# A nanobody against a bacterial 2Fe-2S ferredoxin

The target is a 2Fe-2S ferredoxin from Alphaproteobacteria, a member of a family of small iron-sulfur proteins that carry electrons. The site studied here includes its N-terminal segment, several beta strands and the loops beside them.

Target sequence: MPKTFRCHLFWCGHDREDQEKPSCARRGSPDIGKQLKQEMRDRGLRNEVAVTKSGCLGQCSVGPAMIVYPEGTWYKVENMEDAREILDCHLENGNVVDRLVIRD

Starting nanobody: QVQLVETGGGLVQPGGSLRLSCTASGFTFDNDWLNWVRQAPGKGLEWLSGILVEYDAAYYVDSVKGRFTISRDNAKNTLYLQMNSLQPDDTAVYFCARAPGLVGRNVDRFKYWGQGTQVTVSS

This is the structural model for those sequences.
Amino acid sequence: MPKTFRCHLFWCGHDREDQEKPSCARRGSPDIGKQLKQEMRDRGLRNEVAVTKSGCLGQCSVGPAMIVYPEGTWYKVENMEDAREILDCHLENGNVVDRLVIRD
Amino acid sequence: QVQLVETGGGLVQPGGSLRLSCTASGFTFDNDWLNWVRQAPGKGLEWLSGILVEYDAAYYVDSVKGRFTISRDNAKNTLYLQMNSLQPDDTAVYFCARAPGLVGRNVDRFKYWGQGTQVTVSS
């Protein structure tokens, strides 16, 4: 039986070997993703919410990107203030954070 | 080529159960986003549930949580939807659908669709 979550945030840990192109790992995404996971667990959300490191999400050129499932919402997350707003609004309460959404 | 074929639809009374199957050919369930979607008479497409195969993680719309269960059998290359406590509002054509990318529940971006199977819940 697969695990079931209300929300699942994937953060990109991809680091390109080509140093001329941006990567999520070089923009600090791993530190933000790890701290976001810890703060999610500190709030007691681990049975409803997951935060998972992923490989390349296909948005590395946009900068530090995260996607929230099942909605499929892409966020640009540059610092912990951004991450905490996603945690407070989307992961805890189900509300999309419009200012951070990456538009297609 | 890639094909999805749904089976298991039919007529049931309220409170009844059905298990839908979706058999895939032309690909193996690997890093796919596999989904069930329905279309009730006169309505648009409604995403119900999906499974991210790589992470063995399943997701549901609130209206079916606790009643519907998505699962898969890799040996049979088959996706399932177990539907319990069916009500007349569940009457719809049910589709399985596949997206190779990260599109969430945005059904407009699903690339491969089955032909659908009719589920009718009526007294």
């Amino acid at each position: 039986m697969p695990k079931t979550f209300r929300c699942h945030l994937f953060w990109c840990g991809h680091d390109r070997e080509d140093q001329e192109k941006p990567s999520c790992a070089r923009r600090g995404s791993p530190d933000i993703g790890k701290q976001l996971k810890q703060e999610m667990r500190d709030r007691g959300l681990r049975n409803e919410v997951a935060v998972t490191k992923s490989g390349c999400l296909g948005q590395c050129s946009v900068g530090p990107a995260m996607i929230v499932y099942p909605e499929g919402t892409w966020y640009k997350v540059e610092n912990m203030e951004d991450a905490r707003e996603i945690l407070d609004c989307h992961l805890e309460n189900g509300n999309v954070v419009d200012r951070l959404v990456i538009r297609d | 080529q890639v094909q999805l074929v749904e089976t298991g639809g039919g007529l049931v009374q309220p409170g009844g159960s059905l298990r839908l199957s979706c058999t895939a050919s032309g690909f193996t369930f690997d890093n796919d986003w596999l989904n069930w979607v329905r279309q009730a008479p006169g309505k648009g497409l409604e995403w119900l549930s999906g499974i991210l195969v790589e992470y063995d993680a399943a997701y549901y719309v609130d209206s079916v949580k606790g009643r519907f269960t998505i699962s898969r059998d890799n040996a049979k290359n088959t996706l399932y939807l177990q539907m319990n406590s069916l009500q007349p509002d569940d009457t719809a054509v049910y589709f399985c659908a596949r997206a190779p990318g990260l599109v969430g529940r945005n059904v407009d971006r699903f690339k491969y669709w089955g032909q659908g199977t009719q589920v009718t819940v009526s007294s």

Residues are numbered sequentially along each chain, without an antibody numbering scheme. Every structure and every verdict on binding here comes from prediction, and none has been measured.

In the starting model, the binder's CDR2 loop lies along the target's N-terminal segment, while CDR3 meets the region around target Y69 and P70. Binder W33 in CDR1 rests on Y69, and framework residues W47 and Y60 touch target P70 and T4, respectively. Each trial makes one mutation in the current lead, the best design up to that point, and is judged against it.

## CDR2 and the target's N-terminal strand

Trial 1 changes D to Q at position 56 in CDR2, and the variant is predicted to bind more weakly. D56 sits against target P2 and shares a backbone hydrogen bond with target K3. Glutamine is longer and uncharged, and with it the nanobody has no reliable placement on the target, so there are no new contacts to compare.

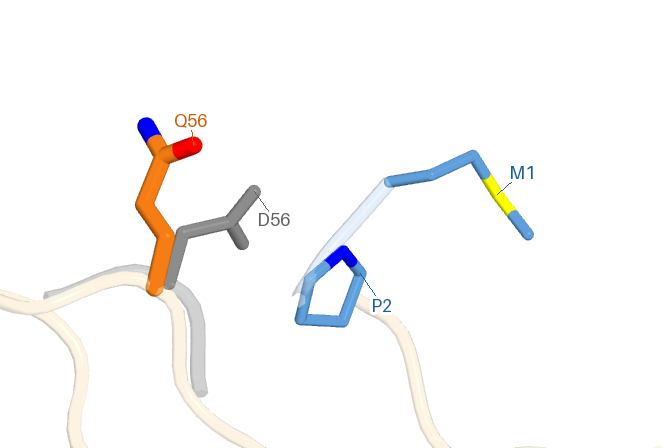
D to Q at binder position 56, with the old side chain in gray, the new one in orange and target M1 and P2 in blue. In every panel, a dashed line is a polar contact in that particular model; some don't hold up in repeat predictions, and the text doesn't count them.

In trial 2, with D to F at position 56, predicted affinity decreases. An aromatic ring can stack on a proline such as target P2, but this variant yields no trustworthy model of the complex. A larger greasy surface is apparently no substitute for aspartate here.

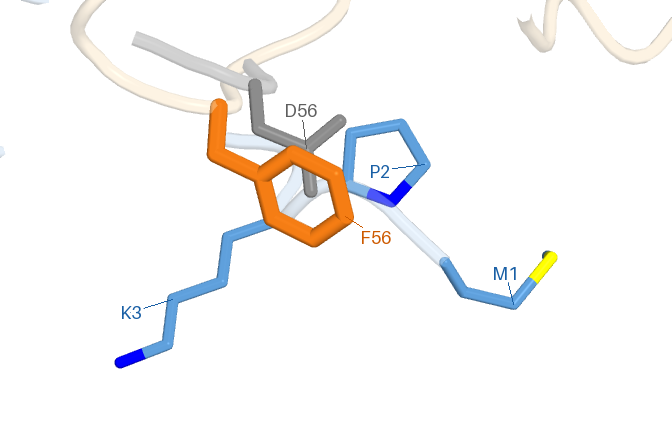
D to F at binder position 56, beside target M1, P2 and K3.

Trial 3, D to T at position 56, is predicted to bind worse. Threonine is small and polar, but it lacks the charge and branches close to the backbone. The binding geometry becomes uncertain, leaving open which difference matters.

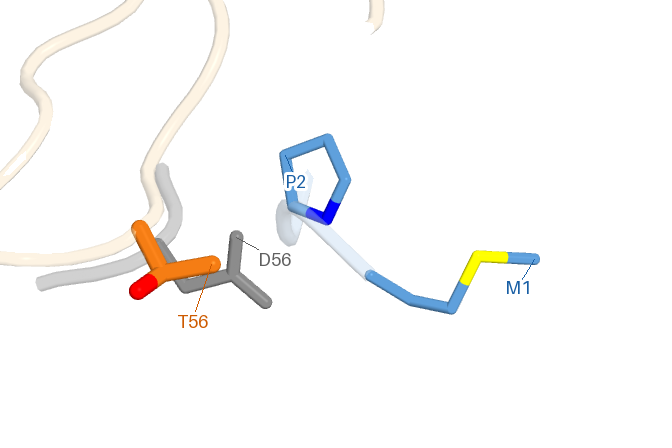
D to T at binder position 56, with target M1 and P2.

Trial 4 changes A to T at position 58, also in CDR2, and predicted affinity increases. Alanine touches target P2 and pairs its backbone with that of K3. Threonine keeps both contacts, extends the backbone pairing to target F5, and adds hydrogen bonds to T4 and the K3 backbone. Next door, binder Y59 gains contact with F5, although binder I51 leaves P2 and binder R109 loses its salt bridge to target D104.

Threonine favors an extended backbone and carries a hydroxyl, so it probably suits a position that pairs with a target strand. T58 is carried forward in the current lead.

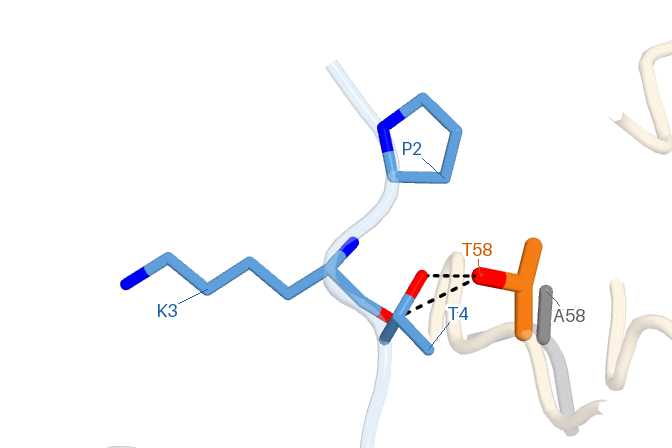
A to T at binder position 58, alongside target P2, K3 and T4.

With D to G at position 56, trial 5 is predicted to bind far more weakly. Glycine removes the side chain next to target P2, and no dependable complex emerges. Its backbone could in principle still bond to K3, but the added flexibility may make that pairing harder to hold.

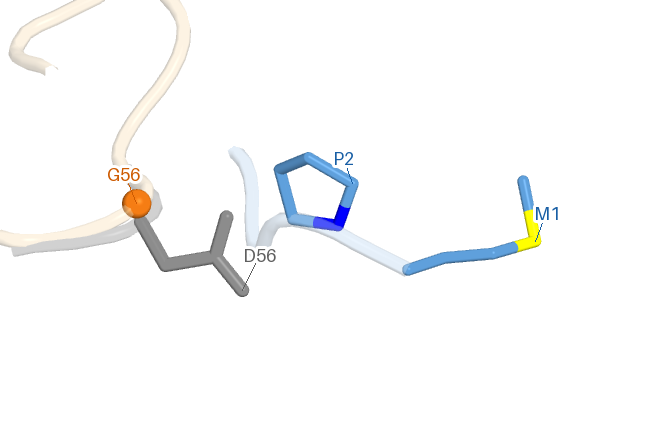
D to G at binder position 56, near target M1 and P2.

## CDR3 beside the target's P70 loop

Trial 6 changes R to S at position 105 in CDR3, and predicted affinity is essentially unchanged. Arginine lies against target P70 and E71 and makes a backbone-to-backbone hydrogen bond with P70. Serine keeps only the hydrogen bond, which suggests that the long side chain's packing adds little. The current lead retains R105.

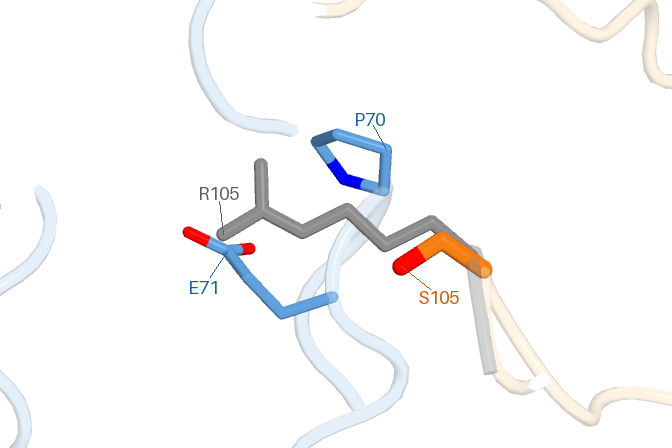
R to S at binder position 105, with target P70 and E71.

Trial 7, N to D at position 106, is predicted to bind about as well as the current lead. This CDR3 asparagine only grazes target E71 and G72, and aspartate makes no lasting contact. The position seems too peripheral for the new charge to matter, and N106 stays.

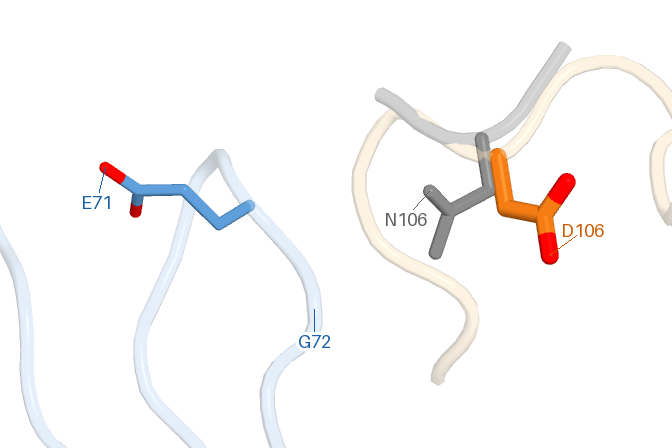
N to D at binder position 106, near target E71 and G72.

## CDR2 at the target's first residues

Trial 8 makes the mutation D to Q at position 56, now alongside T58, and the variant is predicted to bind more tightly. Glutamine preserves the contact with target P2 and the backbone bond to K3, and it adds a hydrogen bond to the backbone of target M1.

The same mutation lowers predicted affinity in trial 1, where the only difference is alanine at position 58. One reading is that T58 secures the strand pairing well enough for glutamine's longer reach to become useful. The current lead now carries Q56 and T58.

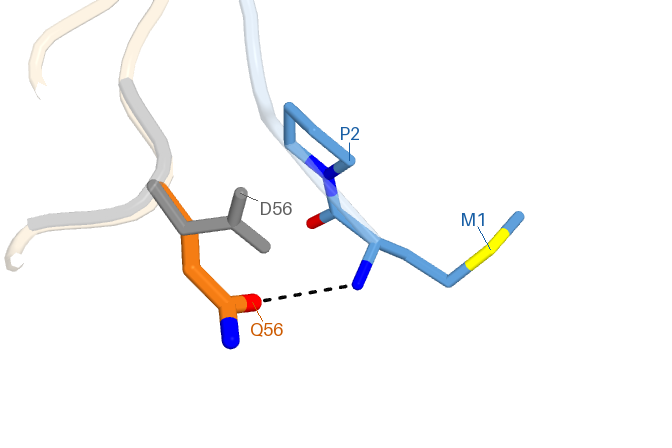
D to Q at binder position 56, shown with target M1 and P2.

In trial 9, Q to I at position 56, predicted affinity decreases sharply. Isoleucine has no amide to offer the backbone of target M1, and the nanobody no longer settles into a credible position. Aspartate also lacks the M1 bond, so isoleucine's branched, nonpolar bulk is probably part of the cost.

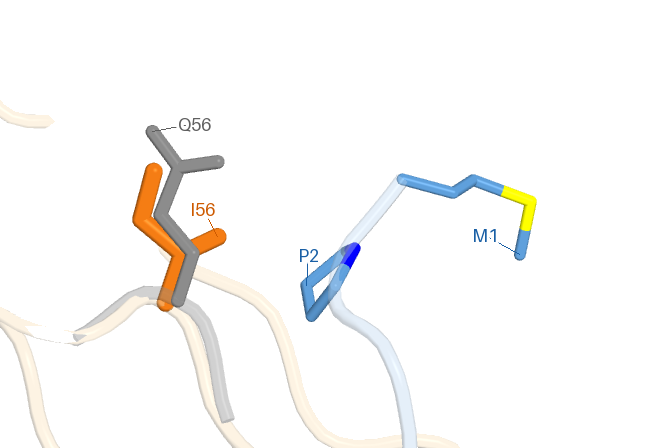
Q to I at binder position 56, beside target M1 and P2.

## The two loops around target F5 and Y69

Trial 10 changes G to I at position 104 in CDR3 and is predicted to bind much worse. The glycine backbone hydrogen bonds to target Y69, whereas the isoleucine variant cannot be placed with confidence. The loop may need glycine's small size, or the backbone angles it permits, to approach the tyrosine.

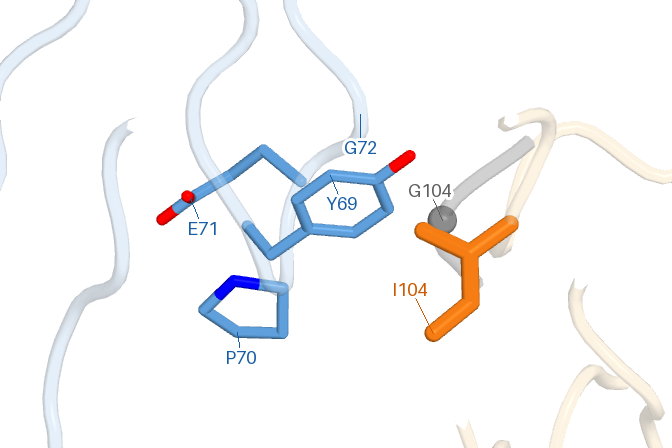
G to I at binder position 104, with target Y69, P70, E71 and G72.

Trial 11 introduces A to I at position 57 in CDR2, and predicted affinity decreases steeply. Alanine rests on target F5, between two binder residues that pair with the target's backbone. Isoleucine gives no reliable structure to inspect, but a space that suits a methyl group may be unable to take more without prying the strands apart.

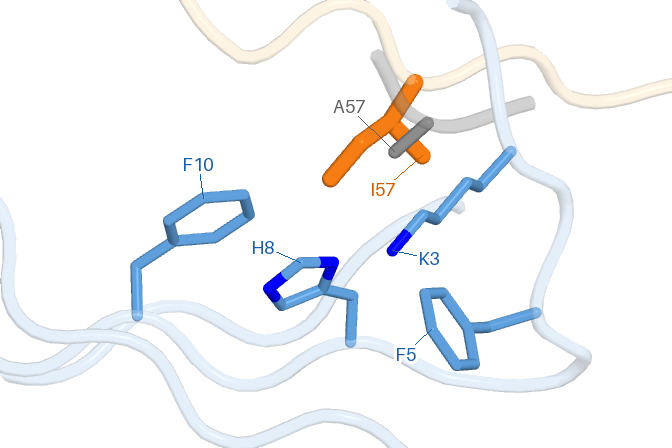
A to I at binder position 57, among target K3, F5, H8 and F10.

With R to P at position 105, trial 12 is predicted to bind far more weakly. Both arginine and serine make a backbone hydrogen bond to target P70, while proline leaves the complex unresolved. Proline has no backbone NH and restricts the chain's angles, and either property could disrupt that pairing.

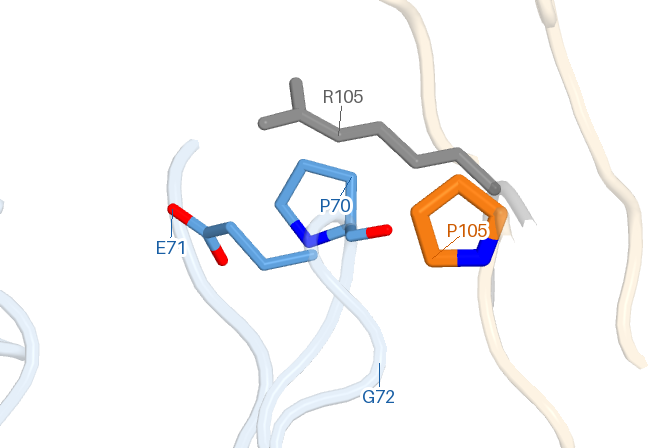
R to P at binder position 105, next to target P70, E71 and G72.

Trial 13 changes L to F at position 102 in CDR3, and the variant is predicted to bind better. In the current lead, leucine touches target L57, I67 and Y69. Phenylalanine keeps these neighbors and also reaches target F10 and W74. Its broad, flat ring probably fills this hydrophobic, aromatic-rich patch more completely. F102 joins Q56 and T58 in the current lead.

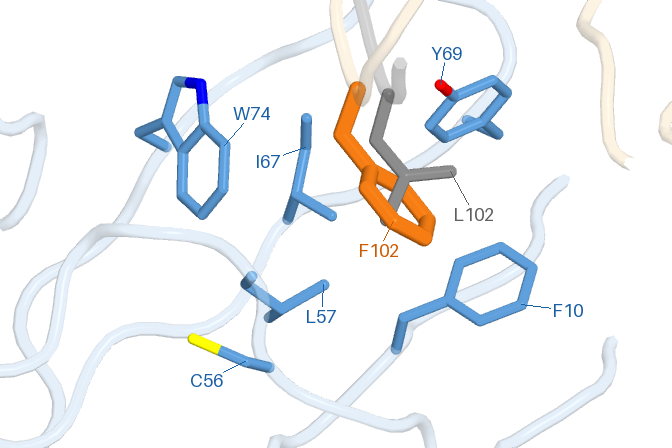
L to F at binder position 102, among target F10, C56, L57, I67, Y69 and W74.

In trial 14, R to G at position 105 brings a large decrease in predicted affinity. Arginine's contacts with target P70 and E71 give way to an uncertain binding geometry. Serine gives up the same packing at no evident cost, so the likelier cause is that glycine loosens the backbone that bonds to P70.

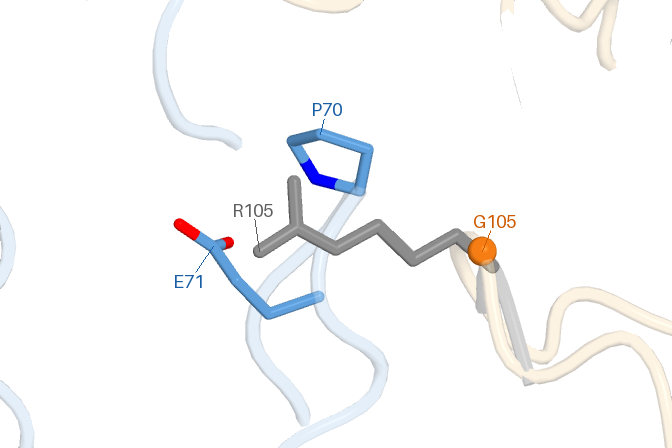
R to G at binder position 105, with the variant overlaid on the earlier design's pose beside target P70 and E71.

Trial 15, F to I at position 102, is predicted to bind much more weakly. Of the patch that phenylalanine covers, isoleucine packs against target W74 alone. Its backbone forms hydrogen bonds to target Y69 and W74, but binder V103 and G104 lose theirs to Y69. Isoleucine is hydrophobic like leucine and phenylalanine, so the trouble is probably its shape: a branch close to the backbone may rearrange the loop and leave the patch poorly covered.

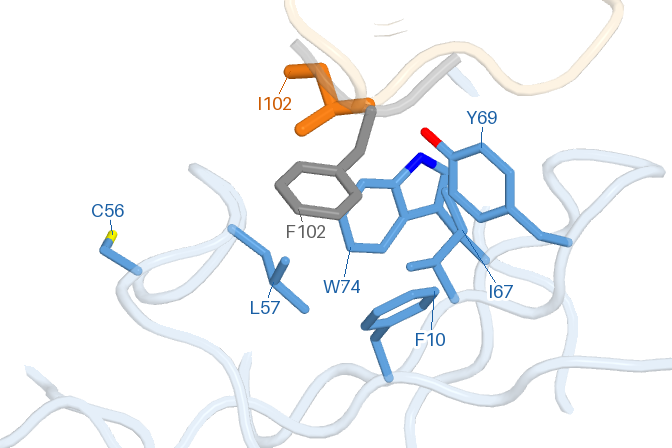
F to I at binder position 102, with target F10, C56, L57, I67, Y69 and W74.

Trial 16 changes R to Y at position 105, and the nanobody is predicted to bind far worse. Flexible arginine lies along target P70 and E71, but no convincing arrangement is found for tyrosine. A rigid ring may not fit while the backbone stays paired with P70, though there are no contacts to confirm this.

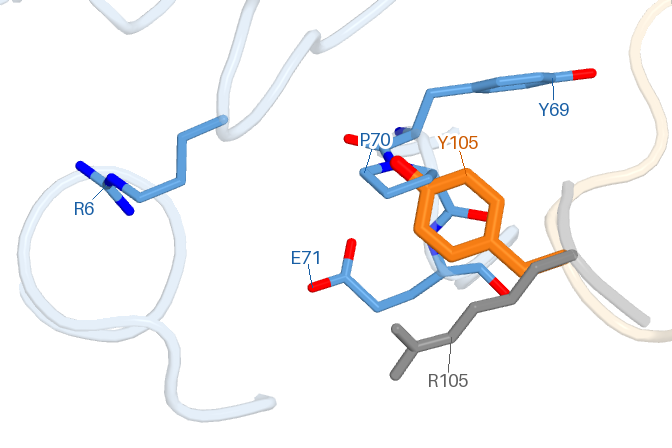
R to Y at binder position 105, superimposed on the earlier design's pose with target R6, Y69, P70 and E71.

## Backbone contacts at target K3 and Y69

In trial 17, with Q to G at position 56, predicted affinity decreases. In the current lead's model, Q56 retains its backbone bond to target K3, although its contacts with M1 and P2 no longer appear. Glycine only brushes K3, and binder I51 loses a contact with P2 that it has regained since trial 4. This suggests that the side chain at position 56 helps hold the CDR2 backbone in place even when it touches little itself.

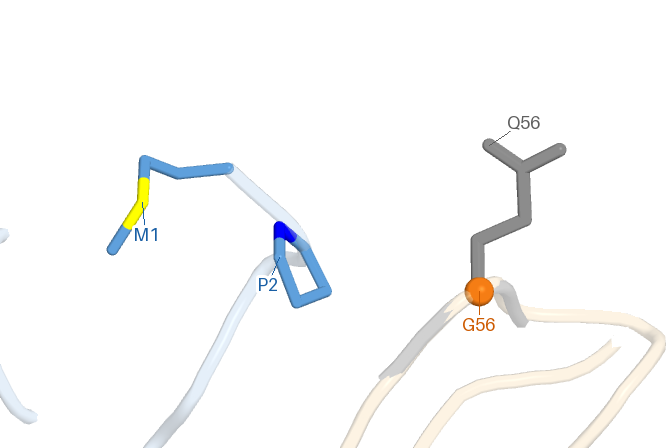
Q to G at binder position 56, near target M1 and P2.

Trial 18 changes G to Q at position 104 and is predicted to bind far more weakly. Glycine bonds to target Y69 through its backbone, and glutamine leaves the binding mode undefined. A flexible polar side chain thus fares poorly, as a branched nonpolar one does, which points to a need for glycine's size or backbone freedom.

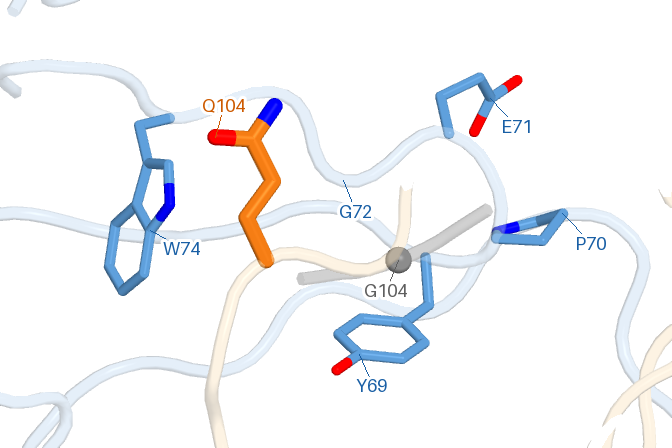
G to Q at binder position 104, laid over the earlier design's pose with target Y69, P70, E71, G72 and W74.

## The interface as a whole

The best design is the one from trial 13, which combines D to Q at position 56, A to T at position 58 and L to F at position 102. It is predicted to bind far better than the starting nanobody, and its interface is modelled with confidence.

Final nanobody: QVQLVETGGGLVQPGGSLRLSCTASGFTFDNDWLNWVRQAPGKGLEWLSGILVEYQATYYVDSVKGRFTISRDNAKNTLYLQMNSLQPDDTAVYFCARAPGFVGRNVDRFKYWGQGTQVTVSS

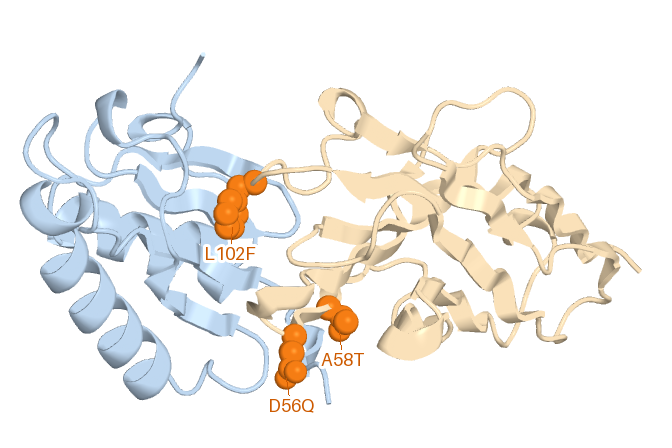
The final complex, with the target in pale blue, the binder in pale orange and the side chains that differ from the start as orange spheres.

The predictions favor a binder that pairs with the target's N-terminal strand and covers the hydrophobic patch around target Y69. Along the strand, they favor threonine at binder position 58, which hydrogen bonds to target K3, T4 and F5, and a small alanine at 57. Glutamine is preferred at 56, but only with T58 present. Binder W33, W47, L52, Y55, Y59 and Y60 supply further packing, though no trial tests their importance.

In CDR3, the predictions favor phenylalanine at 102 to span the patch and glycine at 104, where the backbone joins that of V103 in bonding to target Y69. Position 105 needs a residue that preserves the backbone bond to target P70, as both arginine and serine do.

The mutations predicted to weaken binding are glycine or isoleucine at 56, isoleucine at 57 or 102, isoleucine or glutamine at 104, and proline, glycine or tyrosine at 105. Phenylalanine and threonine at 56 are also disfavored, though they are tested only without T58. Much of this modelled interface runs through backbone hydrogen bonds, and the favored side chains are those that add contact while leaving those bonds in place.